# Mutational analysis of an antibody Fv against ThiS

The target is the thiamine biosynthesis protein ThiS from Pseudomonadota.

Target sequence: MPRIAFTTHLEALGPVDPTPYAARTVDELLKAVAADYPRITAYVLDDQRRVRKHIAIFVDDVMQPRETALATLLDDDSEVYVMQALSGG

Starting Fv, with VH and VL each numbered sequentially: VH: QVQLVQSGAEVKKPGASVKVSCKGSGYTFSLHFMHWVRQAPGQRLEWIGEILPAIGQPYYNQKFKGRVTLTVDISASTAYMELSSLRSEDTAVYYCARGGPNEDNKTVMAVWGQGTLVTVSS VL: DVVMTQSPLSLPVTPGEPASISCRSSQSLQVRNGRNYLNWYLQKPGQSPQLLIYGASNRASGVPDRFSGSGSGTDFTLKISRVEAEDVGVYYCMQSFDYPDTFGQGTKVEIK

Predicted starting complex, target first:
């Protein structure tokens, strides 16, 4: 199962320790995490279900574009990280 | 010791705005939800919204969307609630409340400010 | 919005006797890992609310063990095993499962 972790700055939203969930896409992964952490969707996704500008999602150390991040495919070894996008931009 | 200290009571006329401050101390301000709740005289508690200071993102009770603005100043460890277009029905005690420290209570209102009475009268 | 319904709304008690307050939600508050996003608060006269119970059954720090919470899904109970004079006030259940967060009507506990 893919694993997801949030940086310590976002520990109020989701797990900081890498946690496995059954999912085939980032979208399915976030829905599965939302079942345990009910705030996550409101703070990670905008009203059109795109990753918010101040949030970055990485899959295997590759940052995913906001527009396509949810469709990214995951395998059993995938490591997903959610963090605040770097400020200054 | 975790503390939330709110600004003092306010008297406003209908149509005005009010801005209530809530200064947190004794914890890492950016890592905890800050909630705002009000209580009109003789009424139940009513949740206004919340903000996560680390990302500056508020979430509002839709009843107040368009009239309420939640902001933070992390360097001052202070949260603000501004309510505009005041009506007499907005007369209430306004509370800030911080989320809990543990994974299982981060969305729970664990520590409360002393409250700020806002009176709206013509 | 999730509707939270408390019973009774007024609860006169004799010191030393037990008290029980019911809270029902219009939808399940239980997540996949079994946790219930149901919390209990006490607001003593003239004071801010204080957290008593979170996650349906976990006592908050500093809360005496005479307070206990139970229930899951849609039906929850707060019990006070032996009411003391300092326990007077209004008790609220609150859900933090689905936006907006909502409170019950409150149960006023007073010494008779």
């Amino acid at each position: 199962m893919p694993r997801i972790a949030f940086t310590t700055h976002l520990e109020a939203l989701g797990p900081v320790d890498p946690t496995p969930y059954a999912a085939r896409t980032v979208d399915e992964l976030l829905k599965a995490v939302a079942a345990d952490y009910p705030r996550i969707t409101a703070y990670v996704l905008d009203d059109q279900r795109r990753v918010r500008k101040h949030i970055a999602i990485f899959v295997d150390d590759v940052m995913q574009p906001r527009e396509t991040a949810l469709a990214t495919l995951l395998d059993d070894d995938s490591e997903v990280y959610v963090m605040q996008a770097l400020s200054g931009g | 010791q975790v503390q939330l200290v709110q600004s003092g009571a306010e008297v406003k006329k209908p149509g005005a705005s009010v801005k209530v401050s809530c200064k947190g101390s004794g914890y890492t301000f950016s890592l905890h939800f800050m909630h705002w709740v009000r209580q009109a005289p003789g009424q139940r508690l009513e949740w206004i919204g919340e903000i996560l200071p680390a990302i500056g993102q508020p979430y509002y009770n839709q009843k107040f969307k368009g009239r309420v603005t939640l902001t933070v100043d992390i360097s001052a460890s202070t949260a603000y609630m501004e309510l505009s277009s005041l009506r007499s029905e907005d007369t209430a005690v306004y509370y800030c409340a911080r989320g809990g420290p543990n994974e299982d209570n981060k969305t729970v209102m664990a520590v409360w400010g002393q409250g700020t009475l806002v009176t709206v009268s013509s | 919005d999730v509707v939270m319904t408390q019973s009774p709304l007024s609860l006169p008690v004799t010191p030393g006797e037990p008290a029980s307050i019911s809270c029902r939600s219009s939808q399940s508050l239980q997540v996949r890992n079994g946790r219930n996003y149901l919390n209990w608060y006490l607001q003593k006269p003239g004071q801010s609310p204080q957290l008593l119970i979170y996650g349906a059954s976990n006592r908050a720090s500093g809360v005496p063990d005479r307070f206990s919470g139970s229930g899951s899904g849609t039906d929850f109970t707060l019990k006070i095993s032996r009411v003391e004079a300092e326990d007077v006030g209004v008790y609220y259940c609150m859900q933090s499962f689905d936006y907006p967060d909502t409170f019950g009507q409150g149960t006023k506990v007073e010494i008779k």

All complexes described here are models, and all binding outcomes are predicted from them rather than measured.

(1) Mutating VL Tyr37 to Phe and VL Asp101 to Pro greatly reduces predicted binding. In the starting Fv, VL Tyr37 hydrogen-bonds to the backbone of ThiS Asp36 and rests on ThiS Pro38, while VL Asp101 forms a salt bridge with ThiS Arg39. The mutant cannot be placed reliably. Neither new side chain can supply the old polar bond, so either mutation could be responsible. The starting Fv remains the running best.

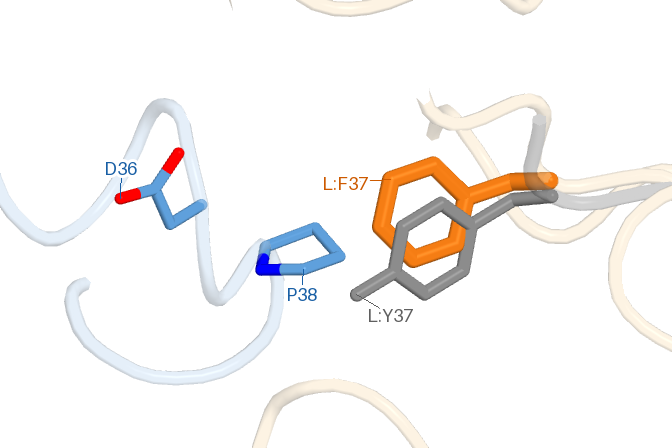
VL Tyr37 to Phe, overlaid on the earlier pose near ThiS Asp36 and Pro38, with the old side chain gray, the new one orange and target residues blue. In every panel, a dashed line is a polar contact in that particular model; the discussion ignores those that don't recur across predictions.

(2) With VH Gln57 to Leu, VH Thr107 to Leu and VL Tyr99 to Pro, predicted affinity is lower. VH Leu107 still touches ThiS Arg39, but VH Leu57 loses the hydrogen bond to ThiS Arg52, and VL Pro99 loses that to ThiS Arg39. Removing polar partners from these arginines plausibly contributes, and the mutant is dropped.

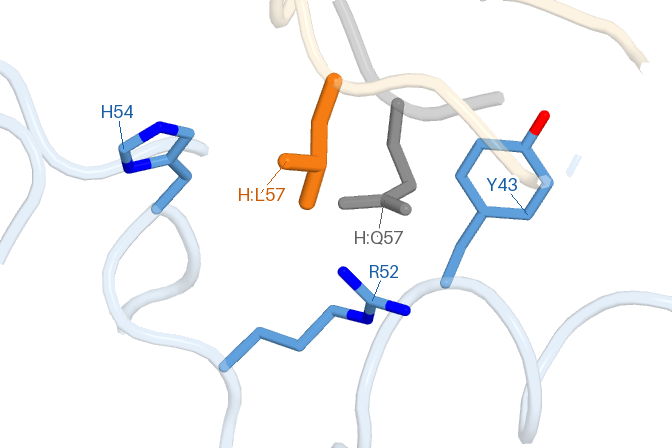
VH Gln57 to Leu beside ThiS Tyr43, Arg52 and His54.

(3) VL Val31 to Thr with VL Tyr37 to Leu improves predicted binding. VL Thr31 contacts ThiS Asp36 and Pro38, where valine met ThiS Ala35 and Asp36. VL Leu37 gives up the tyrosine's hydrogen bond but stays against ThiS Pro38, suggesting that nonpolar contact with the proline ring suffices here. This mutant becomes the running best.

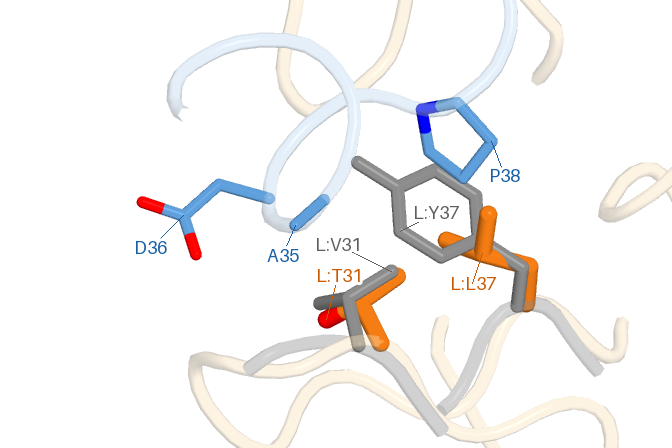
VL Val31 to Thr and VL Tyr37 to Leu near ThiS Ala35, Asp36 and Pro38.

(4) VH Ile55 to Leu with VL Asn33 to Asp is expected to enhance affinity. VH Leu55 keeps the contacts with ThiS His54 and Gln84 and also reaches ThiS Leu10 and Ile55. VL Asp33 retains its main-chain hydrogen bond to ThiS Asp36 but brings two negative charges together. The wider hydrophobic packing may outweigh that repulsion. Both mutations are carried forward.

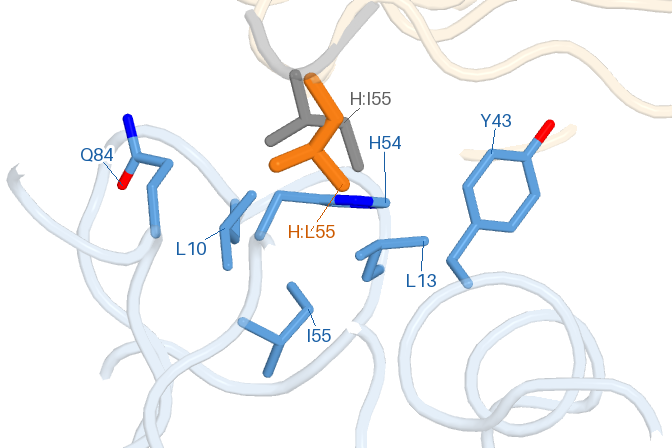
VH Ile55 to Leu among ThiS Leu10, His54, Ile55 and Gln84.

(5) Combining VH Phe33 to Asn, VH Leu52 to Ile and VL Thr31 to Pro is predicted to be strongly deleterious. In the running best, VH Phe33 covers ThiS Ala12, Leu13, Arg39 and Tyr43, VH Leu52 meets ThiS Leu13 and Tyr43, and VL Thr31 touches ThiS Asp36. No dependable complex emerges for the mutant, which is discarded. A small amide probably covers this largely nonpolar patch poorly, although the other mutations may also matter.

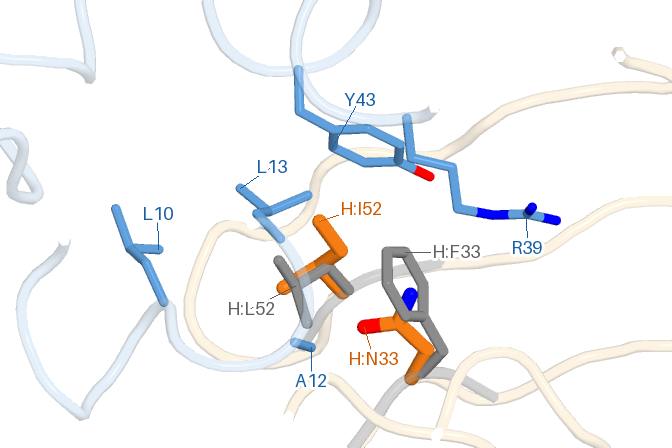
VH Leu52 to Ile and VH Phe33 to Asn, overlaid on the earlier pose near ThiS Ala12, Leu13, Arg39 and Tyr43.

(6) VH Ile51 to Pro with VL Ser96 to Asp gives much lower predicted affinity and is not kept. VH position 51 only grazes ThiS Tyr43 in either form, and VL Asp96 preserves the main-chain bond to ThiS Arg39. However, VH Gln57 loses its hydrogen bonds to ThiS Ala42 and His54. Proline may disturb CDR-H2, though a cost from the added charge cannot be excluded.

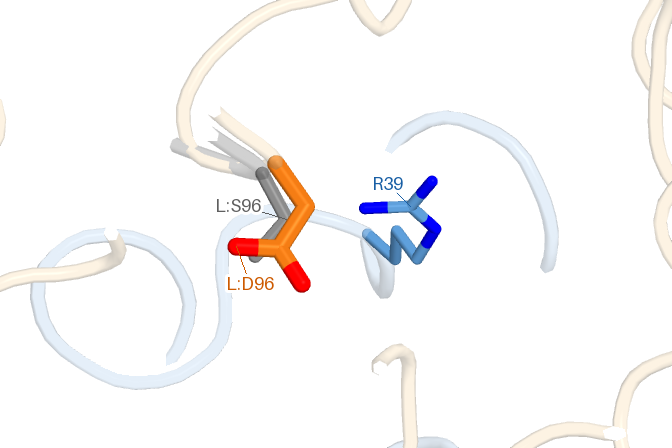
VL Ser96 to Asp beside ThiS Arg39.

(7) On mutating VH Lys106 to Ile and VL Arg32 to Gln, the modelled interface deteriorates severely. VH Lys106 hydrogen-bonds to the ThiS backbone at Glu11 and Gly14, which an isoleucine side chain cannot do. VL Arg32 makes a salt bridge with ThiS Asp36 that neutral glutamine cannot replace. The mutant's placement is uncertain, so the effects cannot be separated, and the running best stands.

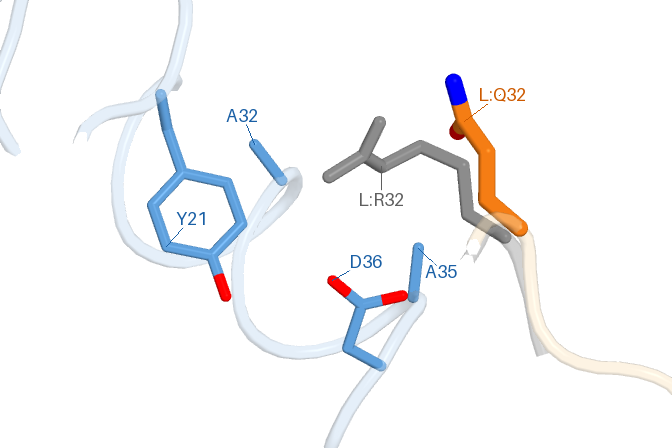
VL Arg32 to Gln, overlaid on the earlier pose near ThiS Tyr21, Ala35 and Asp36.

(8) VH Gln57 to Asn, VL Asp33 to Tyr and VL Phe97 to Leu together sharply reduce predicted binding. Beforehand, VH Gln57 hydrogen-bonds to ThiS His54 and the ThiS Ala42 backbone, VL Asp33 lies against ThiS Asp36, and VL Phe97 scarcely reaches ThiS Pro38. The shorter amide may fall short, or the tyrosine may crowd CDR-L1, but the mutant yields no reliable model to check. None of the three is retained.

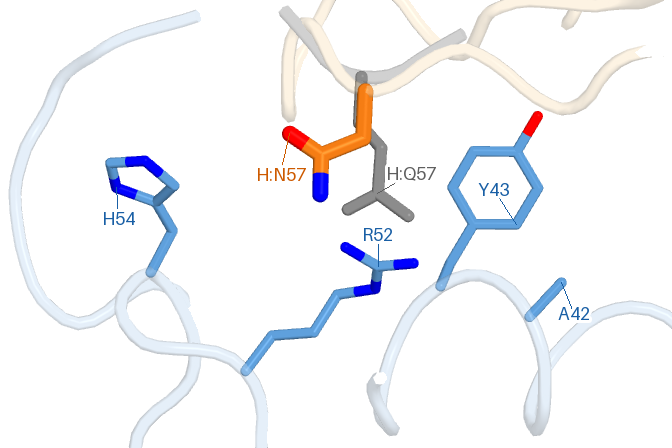
VH Gln57 to Asn near ThiS Ala42, Tyr43, Arg52 and His54.

(9) For VH Leu52 to Ile with VL Arg35 to Lys, predicted affinity is far lower. VH Ile52 still meets ThiS Leu13 and Tyr43, but VH Phe33 loses contact with ThiS Leu13. VL Lys35 lacks the arginine's hydrogen bond to the ThiS Asp36 backbone. Both exchanges conserve chemical class, so shape or reach probably matters at one or both sites. The pair is set aside.

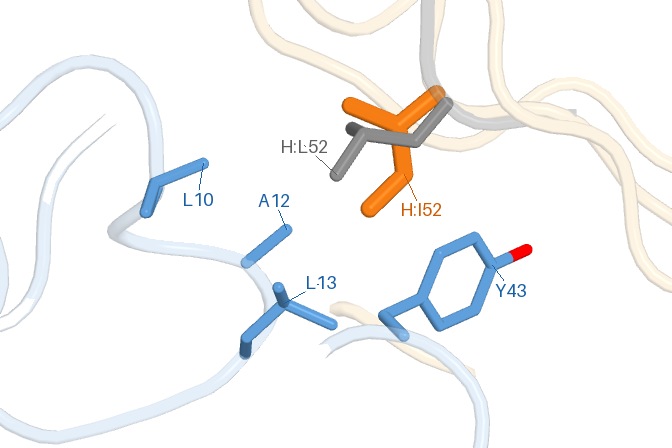
VH Leu52 to Ile beside ThiS Leu10, Ala12, Leu13 and Tyr43.

(10) VH Leu31 to His with VH Pro58 to Asn is predicted to be roughly neutral. VH His31 keeps the contact with ThiS His9 and adds a hydrogen bond to ThiS Glu11, while VH position 58 remains marginal to ThiS Tyr43. The new bond may do little more than replace bonds to water. The running best is unchanged.

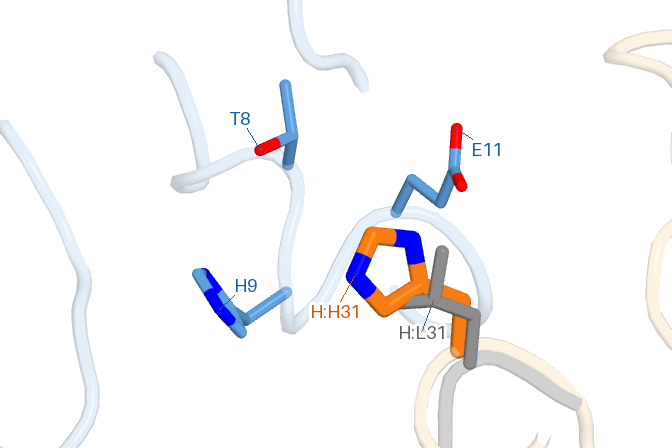
VH Leu31 to His near ThiS Thr8, His9 and Glu11.

(11) VH Leu31 to Gln with VH Lys106 to Gly leaves predicted binding essentially unchanged. VH Gln31 still rests on ThiS His9. Glycine forfeits the lysine's hydrogen bonds to the ThiS Glu11 and Gly14 backbone and most of its packing. The lysine thus appears dispensable, suggesting that mutant 7 suffers from introducing isoleucine or from losing VL Arg32. Neither mutation is adopted.

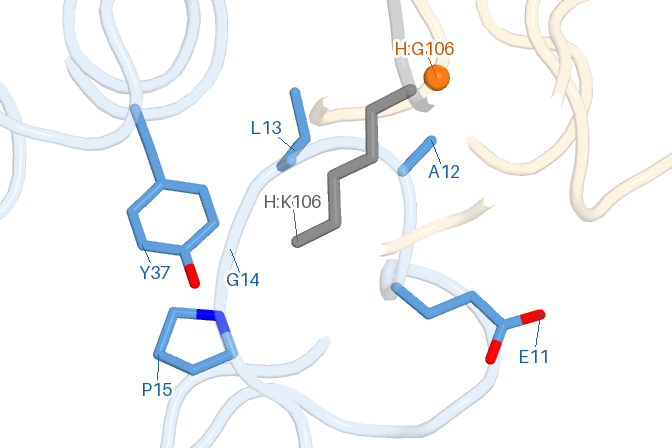
VH Lys106 to Gly near ThiS Glu11, Ala12, Gly14 and Tyr37.

(12) VH Leu52 to Asn with VH Tyr59 to Phe is expected to reduce affinity greatly. VH Phe59 preserves packing against ThiS Ala42 and Tyr43. VH Asn52 trades nonpolar contact with ThiS Leu13 and Tyr43 for hydrogen bonds to that tyrosine and the ThiS His9 backbone, and VH Glu50 loses its salt bridge to ThiS Arg39. The new bonds apparently do not repay these losses, and the mutant is dropped.

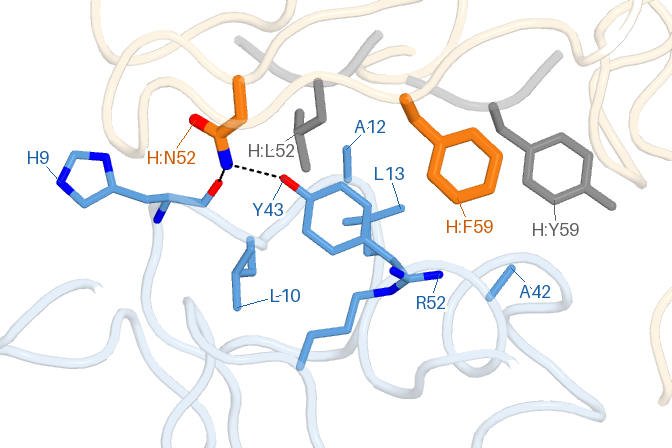
VH Leu52 to Asn and VH Tyr59 to Phe near ThiS His9, Leu13, Ala42 and Tyr43.

(13) With VH Val108 to Thr, VH Met109 to Pro and VL Asp33 to Asn, the modelled interface improves. Restoring VL Asn33 keeps the contacts with ThiS Asp36 without the like charge, and VL Tyr99 gains a hydrogen bond to ThiS Arg39. Relief of repulsion is a plausible cause. The two VH positions make no persistent target contact before or after, but could act through the shape of CDR-H3. All three mutations enter the running best.

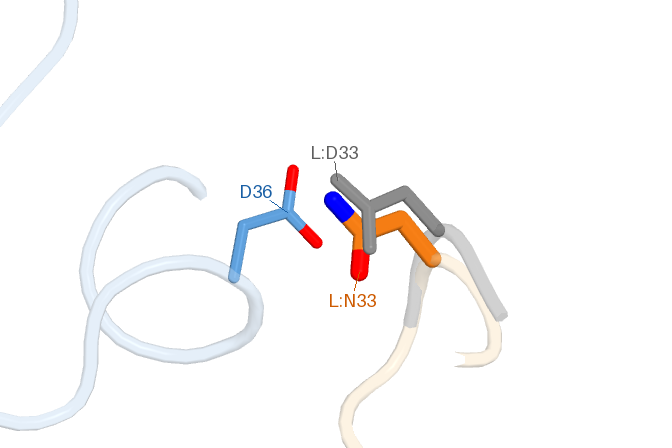
VL Asp33 to Asn beside ThiS Asp36.

(14) VH Glu103 to Arg with VL Tyr99 to Phe is predicted to be highly deleterious. VH Glu103 packs against and hydrogen-bonds to ThiS Tyr37, whereas arginine finds no stable partner. VL Phe99 still touches ThiS Arg39 and Ala42 but lacks the hydroxyl to bond with that arginine. Either lost bond could contribute, and the pair is not kept.

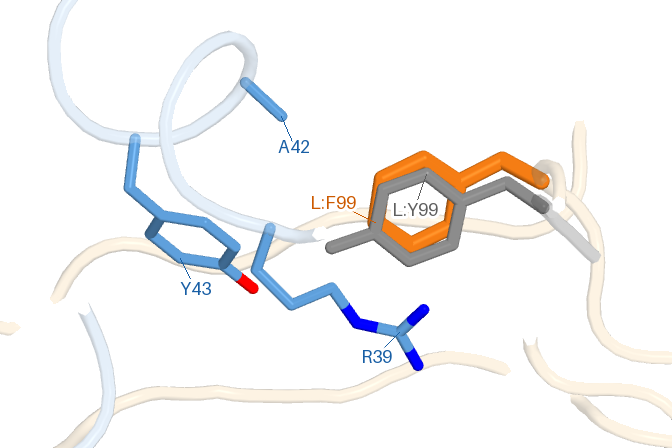
VL Tyr99 to Phe near ThiS Arg39, Ala42 and Tyr43.

(15) After VH Glu50 to Thr, VH Leu52 to Trp and VL Ser96 to Trp, predicted binding is greatly reduced. VH Thr50 loses the salt bridge to ThiS Arg39 and the hydrogen bond to ThiS Tyr43. VH Trp52 meets ThiS Leu10 and Gln84 instead of Leu13 and Tyr43, and VL Trp96 lies against ThiS Arg39 without the main-chain bond. The Fv shifts on the target, perhaps to accommodate the bulky rings. The running best stands.

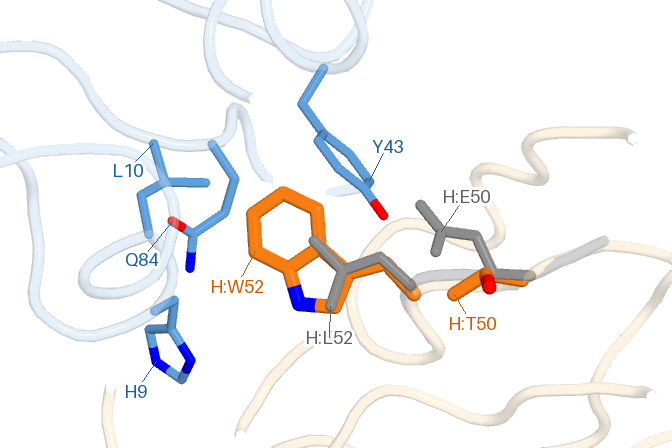
VH Leu52 to Trp and VH Glu50 to Thr near ThiS Leu10, Tyr43 and Gln84, with the earlier binder overlaid on the new pose.

(16) VL Asn33 to Thr with VL Arg35 to Asp gives far lower predicted affinity. VL Thr33 loses the main-chain bond and most contact with ThiS Asp36, and VL Asp35 lacks the arginine's slight contact with ThiS Asp36 and Tyr37. VH Glu103 also disengages from ThiS Tyr37. A branched residue or a negative charge near the target's aspartate may unsettle CDR-L1. The mutant is discarded.

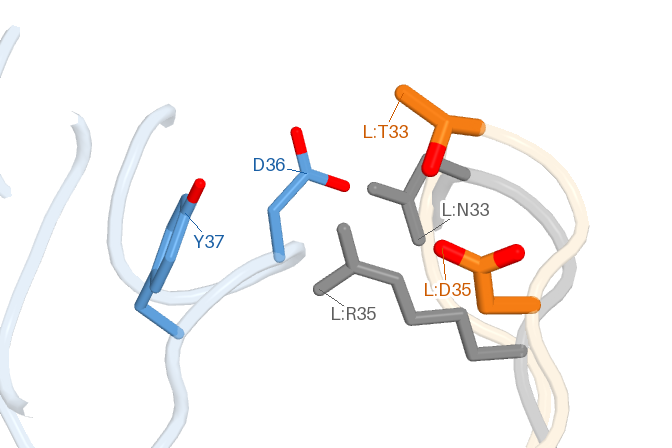
VL Asn33 to Thr and VL Arg35 to Asp near ThiS Asp36 and Tyr37.

(17) VL Thr31 to Val with VL Tyr99 to Asp is expected to reduce affinity sharply. VL Thr31 only brushes ThiS Ala35 and Asp36, whereas VL Tyr99 packs against ThiS Arg39 and Ala42 and hydrogen-bonds to the arginine. The mutant has no well-defined binding mode and is dropped. Since the starting Fv accommodates VL Val31, loss of the tyrosine is the likelier cause, despite aspartate's complementary charge.

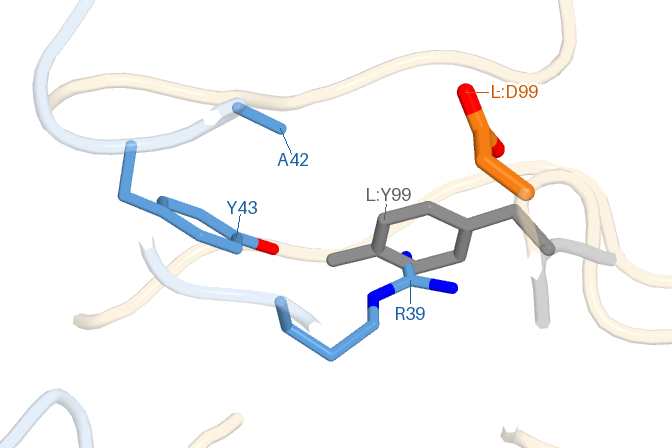
VL Tyr99 to Asp near ThiS Arg39, Ala42 and Tyr43.

(18) With VH Leu31 to Lys and VL Ser96 to Thr, predicted affinity is higher. VH Lys31 exchanges packing against ThiS His9 for glancing contact with ThiS Thr8, His9, Glu11 and Ala12. VL Thr96 keeps the main-chain bond to ThiS Arg39, and the VH Ala54 backbone regains a hydrogen bond to ThiS Gln84. Contacts at the mutated sites do not clearly explain the gain. Both mutations are retained.

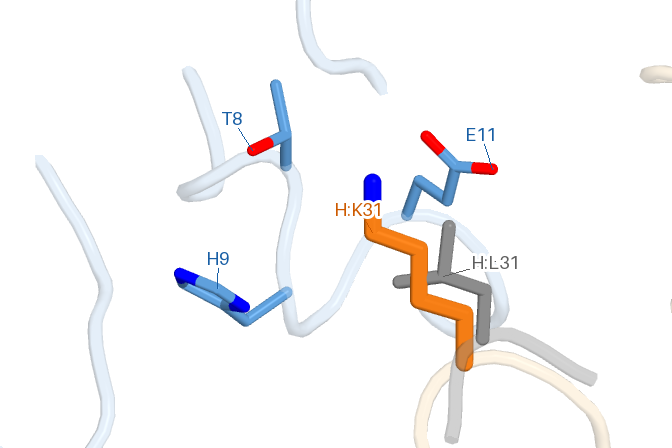
VH Leu31 to Lys near ThiS Thr8, His9 and Glu11.

Mutant 18 is the best design overall, with a confidently modelled interface and much better predicted binding than the starting Fv. It differs from the start by VH Lys31, Leu55, Thr108 and Pro109 and by VL Thr31, Leu37 and Thr96.

Final Fv: VH: QVQLVQSGAEVKKPGASVKVSCKGSGYTFSKHFMHWVRQAPGQRLEWIGEILPALGQPYYNQKFKGRVTLTVDISASTAYMELSSLRSEDTAVYYCARGGPNEDNKTTPAVWGQGTLVTVSS VL: DVVMTQSPLSLPVTPGEPASISCRSSQSLQTRNGRNLLNWYLQKPGQSPQLLIYGASNRASGVPDRFSGSGSGTDFTLKISRVEAEDVGVYYCMQTFDYPDTFGQGTKVEIK

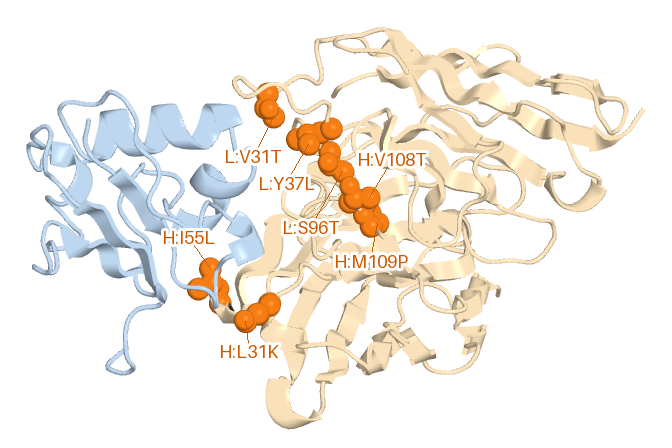
The final complex, with ThiS pale blue, the Fv pale orange and side chains that differ from the start as orange spheres.

The predictions favor a binder that surrounds ThiS Arg39 with carboxylates at VH 50 and VL 101, a tyrosine at VL 99 and the backbone of a small neutral residue at VL 96. Beside this polar cluster, they favor hydrophobic cover of ThiS Leu10, Leu13 and Tyr43 by VH Phe33, Leu52 and Leu55. Further hydrogen bonds come from VH Gln57 to ThiS His54 and from VH Glu103 to ThiS Tyr37. Near ThiS Asp36, the preferred loop carries neutral VL Asn33 between VL Arg32 and Arg35, with VL Leu37 against ThiS Pro38. VH 31 tolerates varied side chains.

Because every mutant combines mutations, preferences at single positions remain inferences. Within that limit, the predictions argue against replacing VH Leu52, VH Gln57 or VL Tyr99, even conservatively, against removing the acidic partners of ThiS Arg39, and, more tentatively, against placing negative charge beside ThiS Asp36.